# A nanobody against an 8-oxo-dGTP diphosphatase

A tryptophan on a β-strand lay at the centre of the modelled binding site on the 8-oxo-dGTP diphosphatase from Candidatus Roizmanbacteria. All structures and outcomes below were computed, and no experiment supports them.

Target sequence: MYEQYLIVYCLAAFIIDSKNRILIVKKSSSEQIDAGMWVVPGGKVHQDEHVVDALKREVKEEVGLSVVSFQWIGEDVFKNSGKYFHGAHFMCKVKSSKKIVLENKLEDFRWITKNEVDGFQIPKGIKRDILNVFKNYRLQ

Starting nanobody, numbered sequentially along its chain: QVQLVESGGGLVQAGGSLRLSCAASGSLSDAKFVGWYRQAPGKQRELVAAIFIGNSIYYADSVKGRFTLSRDNAKNTVYLQMNSLKPEDTAVYYCNVFKRGSYWGQGTQVTVSS

This is the structural model for those sequences.
């Protein structure tokens, strides 16, 4: 008898600007996962949706930005409500970083430098890959 | 750690063909992403073609029908067959793999003359 379980495929966008800052967003305190914490833009990959299309869609929907380049840099796995979430972590560059338009479930945003990371409540897997993006000069 | 070495670049006339190879120092069978990016001078690096986990293949609109991505897991090698080349395909082409980390090759120059 084979064991079956639900896997939710999701993604996170580590958006870096021309000033070597990463975009973080604050989740509403009413959210189910990571409520009130600082994260990066992201969400679920829809059924029959290509992950590249989902990445572009989620960044546009959540922060109003248009992805022009990306690379897969990490992953995270976590469990919530009996489901396993598999997150693909992408470093991204955007066409313009100037006009942030937050989706209503997000309360705030910041462009942060490496030295500012420890000043925010950020989930462990997100923080790890924020720091990895700052370390990797070949990603410029 | 995975080392990637690209080969097969060069100078070719418009309408010609090139085959790029990316030899990996380790297995590609369990890679979640294997693909080719390109970067022209003054432009951002863009995804050209990739094989994602589950064997779905993505092609940029600008290369669909002209480029074919393939993988030989026994040789740990990824190929990009580039047909009907155009001057706008001129760029440095980079192999990228995500397995447990992200790995890049040093790039191979493709120059398409008119």
């Amino acid at each position: 008898m084979y064991e079956q379980y639900l896997i939710v495929y999701c993604l996170a966008a580590f958006i870096i600007d021309s000033k070597n800052r990463i975009l973080i967003v604050k989740k509403s305190s009413s959210e189910q996962i990571d409520a009130g914490m600082w994260v990066v833009p992201g969400g679920k990959v829809h059924q029959d949706e290509h992950v590249v299309d989902a990445l572009k869609r989620e960044v546009k929907e959540e922060v109003g930005l248009s992805v022009v380049s990306f690379q897969w840099i990490g992953e995270d796995v976590f469990k919530n409500s009996g489901k396993y979430f598999h997150g693909a972590h992408f470093m991204c560059k955007v066409k313009s970083s100037k006009k942030i338009v937050l989706e209503n479930k997000l309360e705030d945003f910041r462009w942060i430098t490496k030295n500012e990371v420890d000043g925010f409540q950020i989930p462990k897997g997100i923080k790890r890959d924020i720091l990895n993006v700052f370390k990797n000069y070949r990603l410029q | 750690q995975v080392q990637l070495v690209e080969s097969g670049g060069g100078l070719v006339q418009a309408g010609g063909s090139l085959r790029l190879s990316c030899a990996a120092s380790g297995s590609l069978s369990d890679a979640k992403f294997v693909g080719w990016y390109r970067q022209a001078p003054g432009k951002q690096r863009e995804l050209v073609a990739a094989i994602f986990i589950g064997n779905s293949i993505y092609y940029a609109d600008s290369v669909k029908g002209r480029f074919t991505l393939s993988r030989d897991n026994a040789k740990n090698t990824v190929y990009l067959q580039m047909n009907s080349l155009k001057p706008e395909d001129t760029a440095v082409y980079y192999c990228n793999v995500f397995k447990r980390g992200s790995y890049w090759g040093q790039g191979t120059q493709v120059t398409v003359s008119s």

That tryptophan, the target's W72, met all three CDR loops of the starting nanobody, while the binder's framework lay against the target's neighbouring F70 and Q71. Each mutant was built on the running best and compared with it.

1. The first substitution was S to Q at position 102, in CDR3, where the serine grazed the target's Q71 and W72. Computed binding fell sharply, and the starting design remained the running best. No reliable complex emerged, perhaps because the longer polar side chain found no hydrogen-bond partner at this edge of the site.

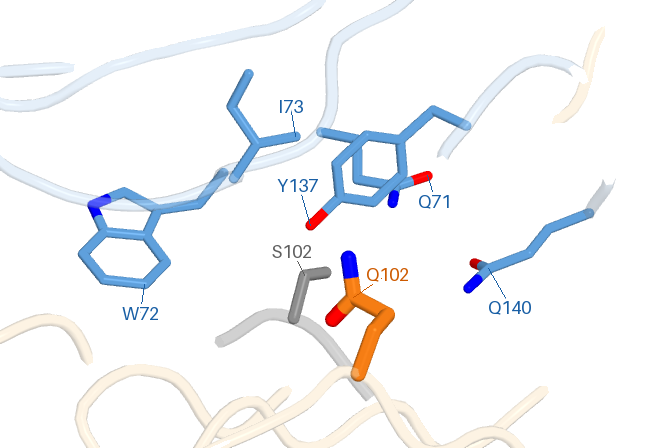
S to Q at position 102 near target Q71, W72 and Y137, with the old side chain gray, the new one orange and target residues blue. In every panel, a dashed line is a polar contact in that particular model; some don't hold up in repeat predictions, and the text doesn't count them.

2. Two CDR2 substitutions came together, F to Y at position 52 and Y to K at position 58. The phenylalanine had packed against the target's H50, V51, V52 and W72, and the tyrosine against H50 and V52. The pair was predicted to be strongly deleterious and was dropped. The binding mode became uncertain. Either a hydroxyl or a charge could have disturbed this largely nonpolar patch.

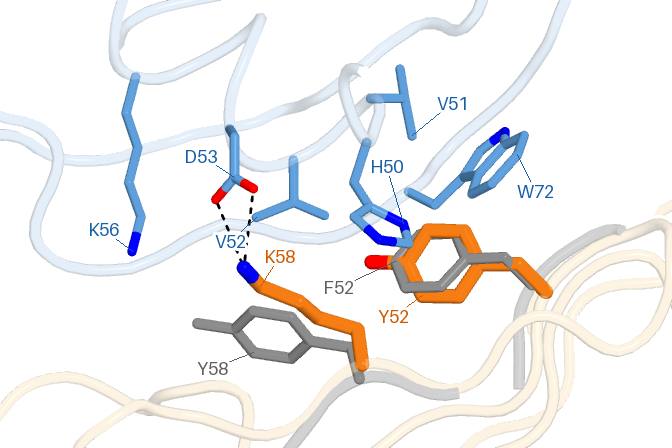
F to Y at position 52 and Y to K at position 58, beside target H50, V51, V52 and W72.

3. K to Y at position 99 replaced a CDR3 lysine that had no steady contact with the target. The prediction was neutral, and the running best stood. The tyrosine made no lasting contact either, and the binder's F52 lost its packing on the target's H50 at no evident cost.

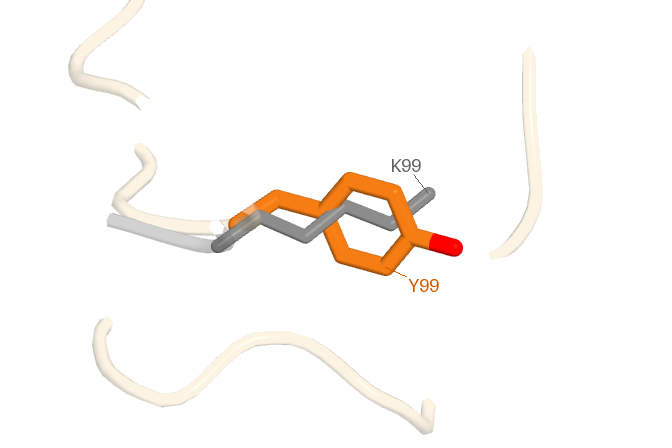
K to Y at position 99, with no target residue close enough to be drawn.

4. In CDR2, I to S at position 57 removed an isoleucine that only brushed the target's H50. Computed binding hardly moved, and the isoleucine was retained. The serine was just as peripheral, although the binder's adjacent S56 gained a hydrogen bond to H50. Side-chain character seemed to matter little here.

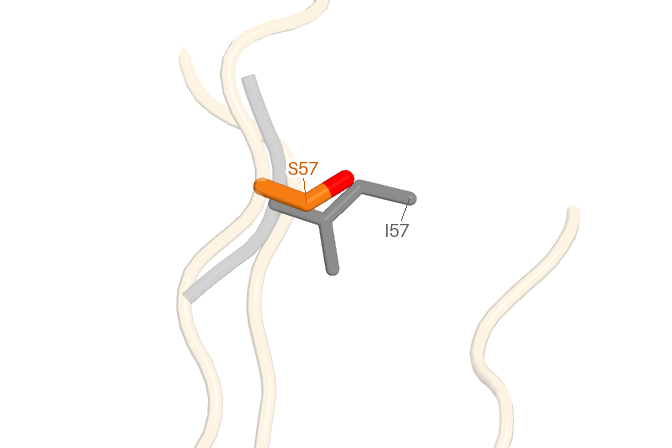
I to S at position 57, with no target residue within drawing range.

5. N to L at position 96 altered the base of CDR3, where the asparagine lightly touched the target's Q71. This was predicted to be highly deleterious and was not kept. The mutant could not be placed with confidence. So slight a contact does not explain the loss, though the asparagine may have supported the loop's shape.

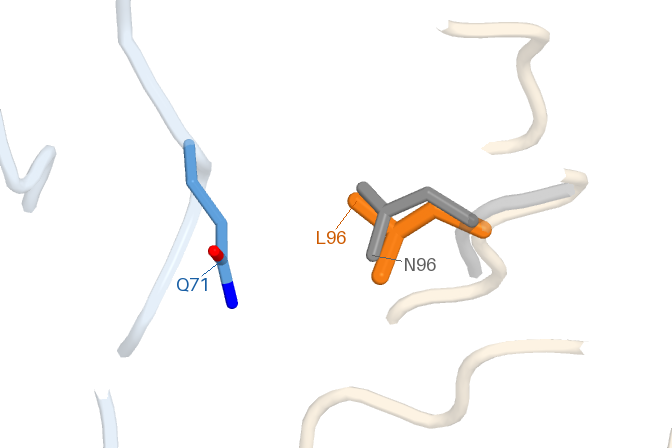
N to L at position 96, next to target Q71.

6. The next mutant carried K to S at position 32, in CDR1. The lysine had packed on the target's W72 and E75 and formed a salt bridge with the latter. Computed binding went up, and this became the running best. The serine still touched W72 and hydrogen-bonded to E75. The binder's F52 gained the target's F90 and its F98 gained E75, while its Y58 lost H50. A shorter side chain probably let the aromatic rings settle closer, outweighing the lost salt bridge.

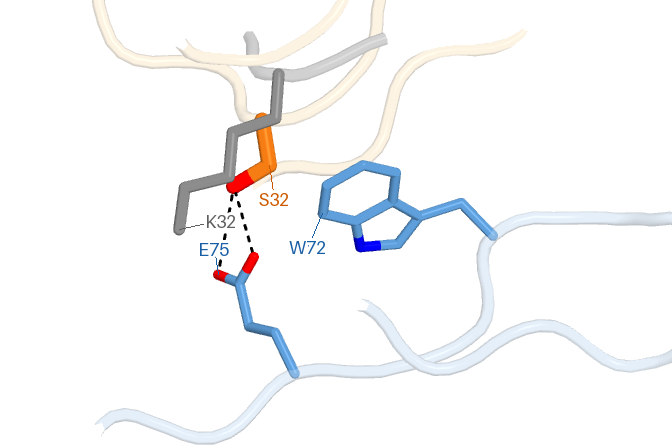
K to S at position 32, with target W72 and E75.

7. F to M at position 52 was combined with F to Y at position 98, in CDR3. The first ring had rested on the target's V51, V52, W72 and F90, and the second along the strand from W72 to E75. Predicted binding dropped steeply, so neither was adopted. No dependable pose was found, and this mutant alone could not show which substitution was responsible.

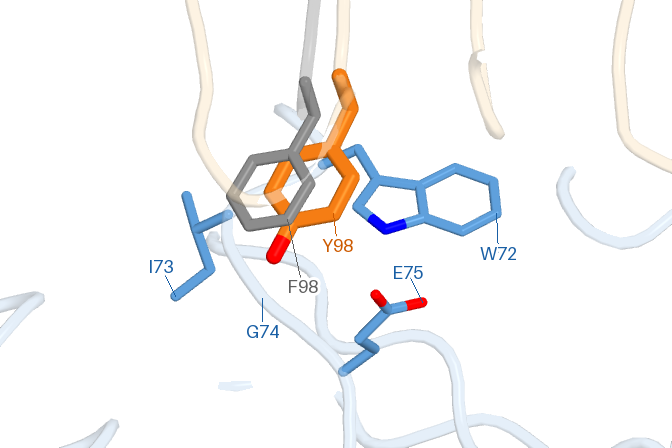
F to Y at position 98, along target W72, I73, G74 and E75.

8. S to W at position 32 replaced the serine that touched the target's W72 and hydrogen-bonded to E75. The effect was predicted to be severely deleterious, and the serine stayed. The complex was no longer well defined. A rigid indole was probably too bulky for a place where flexible lysine had fitted and small serine had done better.

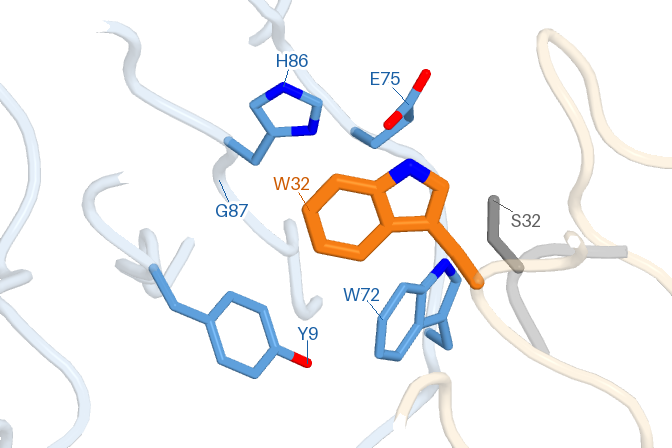
S to W at position 32, among target Y9, W72, E75 and H86.

9. F to W at position 33 enlarged a CDR1 ring that packed on the target's W72. Computed binding went far down, leaving the running best unchanged. With no confident placement to inspect, the likely explanation was that the space beside W72 suited a phenyl ring but not a fused one.

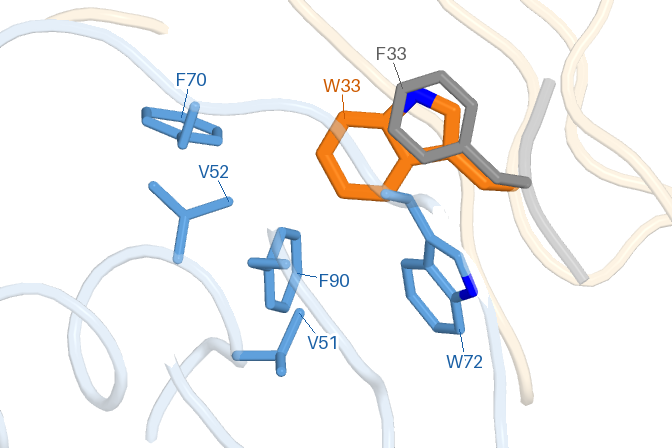
F to W at position 33, near target V51, F70, W72 and F90.

10. F to E at position 98 exchanged the ring lying along the target's W72, I73, G74 and E75 for a carboxylate. Strongly deleterious in the prediction, the substitution was discarded. It yielded no trustworthy complex. Glutamate would have given up a flat packing surface and brought a negative charge near the target's E75.

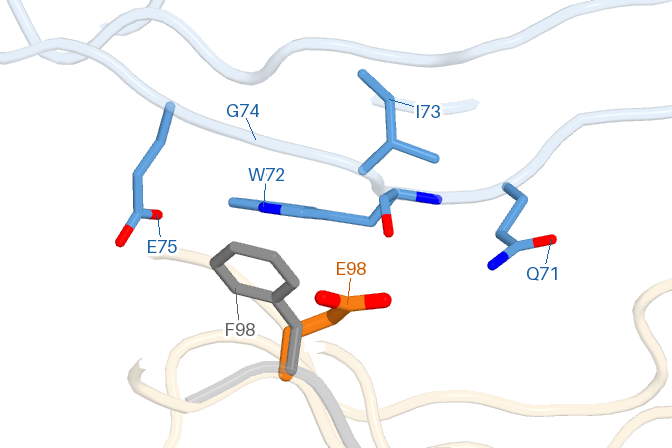
F to E at position 98, laid onto the earlier design's pose beside target W72, G74 and E75.

11. S to K at position 32 was paired with F to Y at position 33. Both old residues touched the target's W72, and the serine also bonded to E75. Computed binding declined greatly, and the pair was set aside. The pose was unresolved. Because this mutant differed from the starting design only by Y33, the added hydroxyl was the likely cause, perhaps through crowding or burial without a partner.

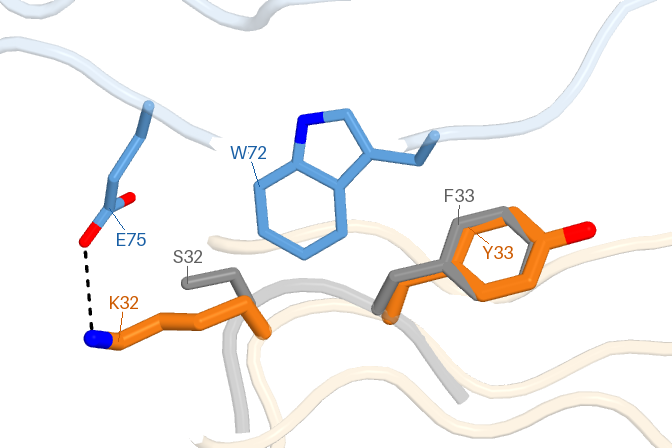
S to K at position 32 and F to Y at position 33, with target W72 and E75.

12. F to M at position 52 was then made alone, removing the ring that met the target's V51, V52, W72 and F90. It was predicted to be very deleterious, and the phenylalanine remained. Again no reliable complex formed in the model, so this substitution was enough to account for mutant 7. The patch apparently needed a rigid, flat ring as well as hydrophobicity.

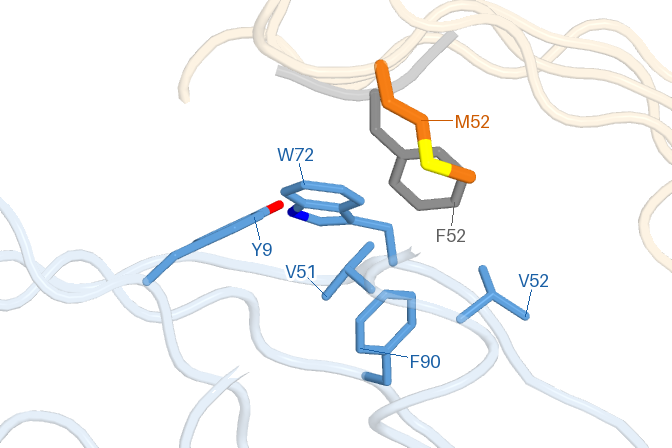
F to M at position 52, facing target V51, V52, W72 and F90.

13. S to V at position 102 replaced a serine that now skimmed the target's Q71 and Y137. Computed binding rose markedly, and the mutant became the running best, carrying S32 and V102. The valine packed on the target's I73 and Y137, and the binder's Y58 regained the target's H50. A compact nonpolar group seemed to fill a hydrophobic niche that serine left open and glutamine suited poorly.

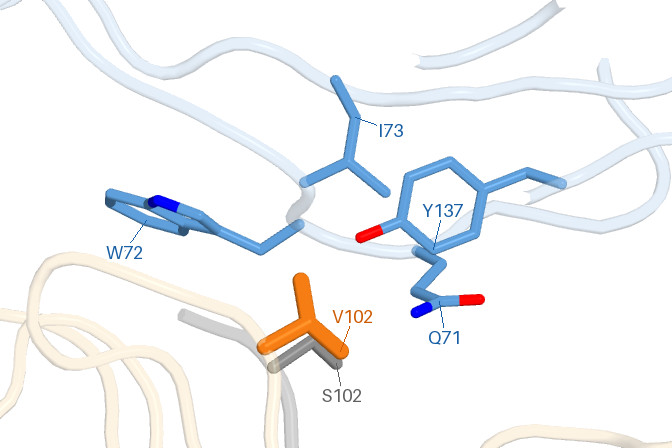
S to V at position 102, near target Q71, I73 and Y137.

14. Y to L at position 58 took away the ring that lay against the target's H50 and V52. The prediction was heavily deleterious, and the tyrosine was kept. The binding mode could not be established. Leucine presumably lacked the reach and flat face needed to cover these residues.

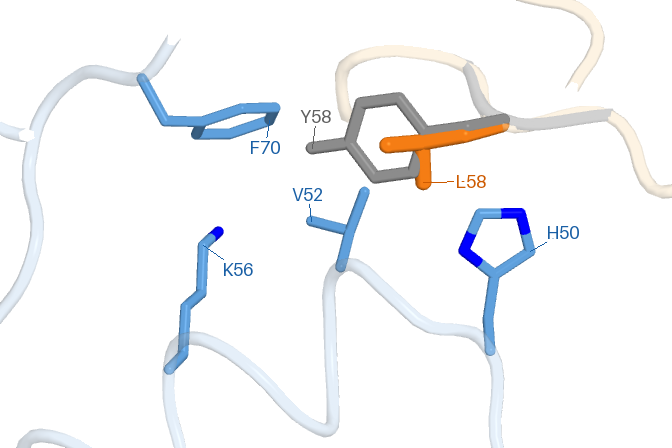
Y to L at position 58, laid onto the earlier design's pose beside target H50 and V52.

15. I to F at position 53, in CDR2, accompanied F to Y at position 98. The isoleucine had packed on the target's Y9 and W72, and the phenylalanine along W72 to E75. Together they were predicted to be beneficial, and both entered the running best. The binder's F53 kept the old contacts and also reached the target's H86, while Y98 covered the same strand as before. Wider aromatic packing may explain the gain, but neither substitution was tested alone.

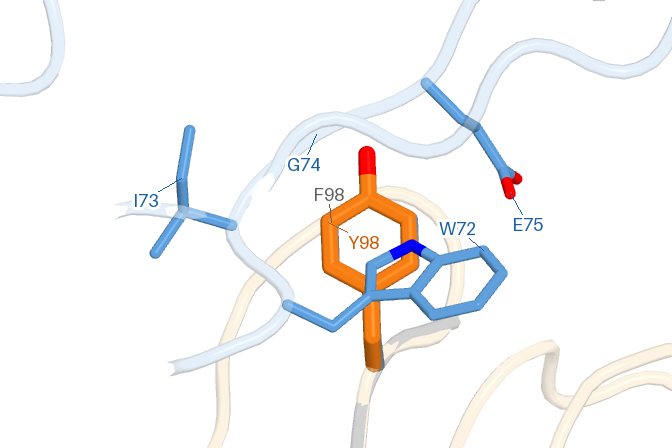
F to Y at position 98, against target W72, I73, G74 and E75.

16. F to Y at position 33 was joined by F to V at position 52. Both rings had touched the target's W72, and the second also its H50, V51, V52 and F90. Computed binding went down a long way, and the pair was rejected. No convincing pose remained. Either substitution could have sufficed, given the earlier results with tyrosine at 33 and with loss of the ring at 52.

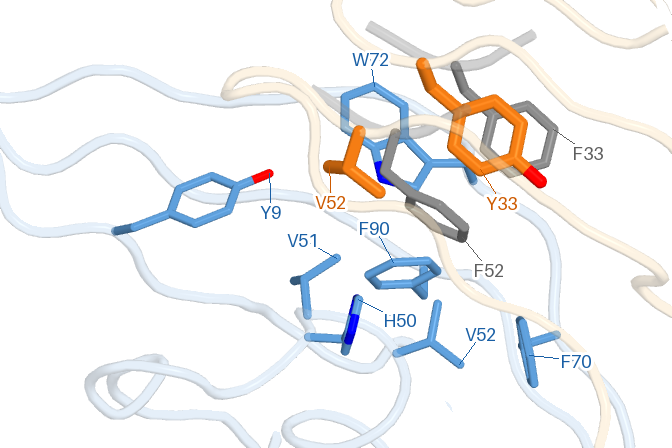
F to Y at position 33 and F to V at position 52, near target V51, V52, W72 and F90.

Mutant 15 was the best overall, differing from the start by S32, F53, Y98 and V102. Its modelled interface was confident, and its predicted binding was far better than that of the starting design.

Final sequence: QVQLVESGGGLVQAGGSLRLSCAASGSLSDASFVGWYRQAPGKQRELVAAIFFGNSIYYADSVKGRFTLSRDNAKNTVYLQMNSLKPEDTAVYYCNVYKRGVYWGQGTQVTVSS

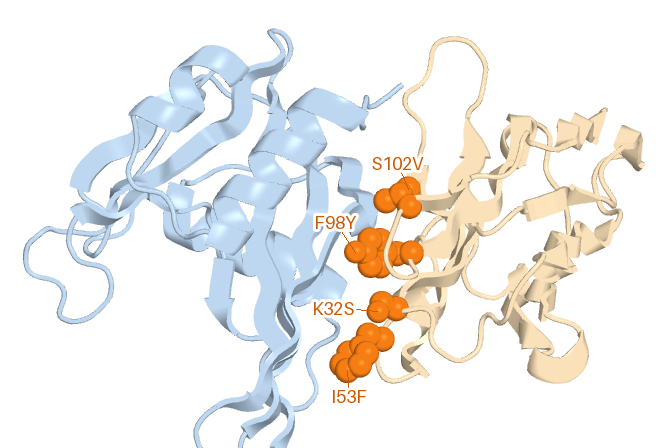
The final complex, with the target pale blue, the binder pale orange and side chains that differ from the start as orange spheres.

The predictions favored a binder that surrounded the target's W72 with closely fitted rings. These were phenylalanine at binder positions 33 and 52, and phenylalanine or tyrosine at 98, with F53 and Y98 favored as a pair. Around this core, a small hydrogen-bonding residue at 32 suited the target's E75, valine at 102 suited its I73 and Y137, and tyrosine at 58 covered its H50 and V52. The binder's framework completed the interface, with Y37 hydrogen-bonded to the backbone of the target's F70, L47 packed on that residue and W104 on Q71.

Binder positions 57 and 99 tolerated the substitutions tried. The predictions disfavored tryptophan at 32, anything tried that was larger than phenylalanine at 33, loss of the ring at 52 or 58, an acid at 98, glutamine at 102 and leucine in place of N96.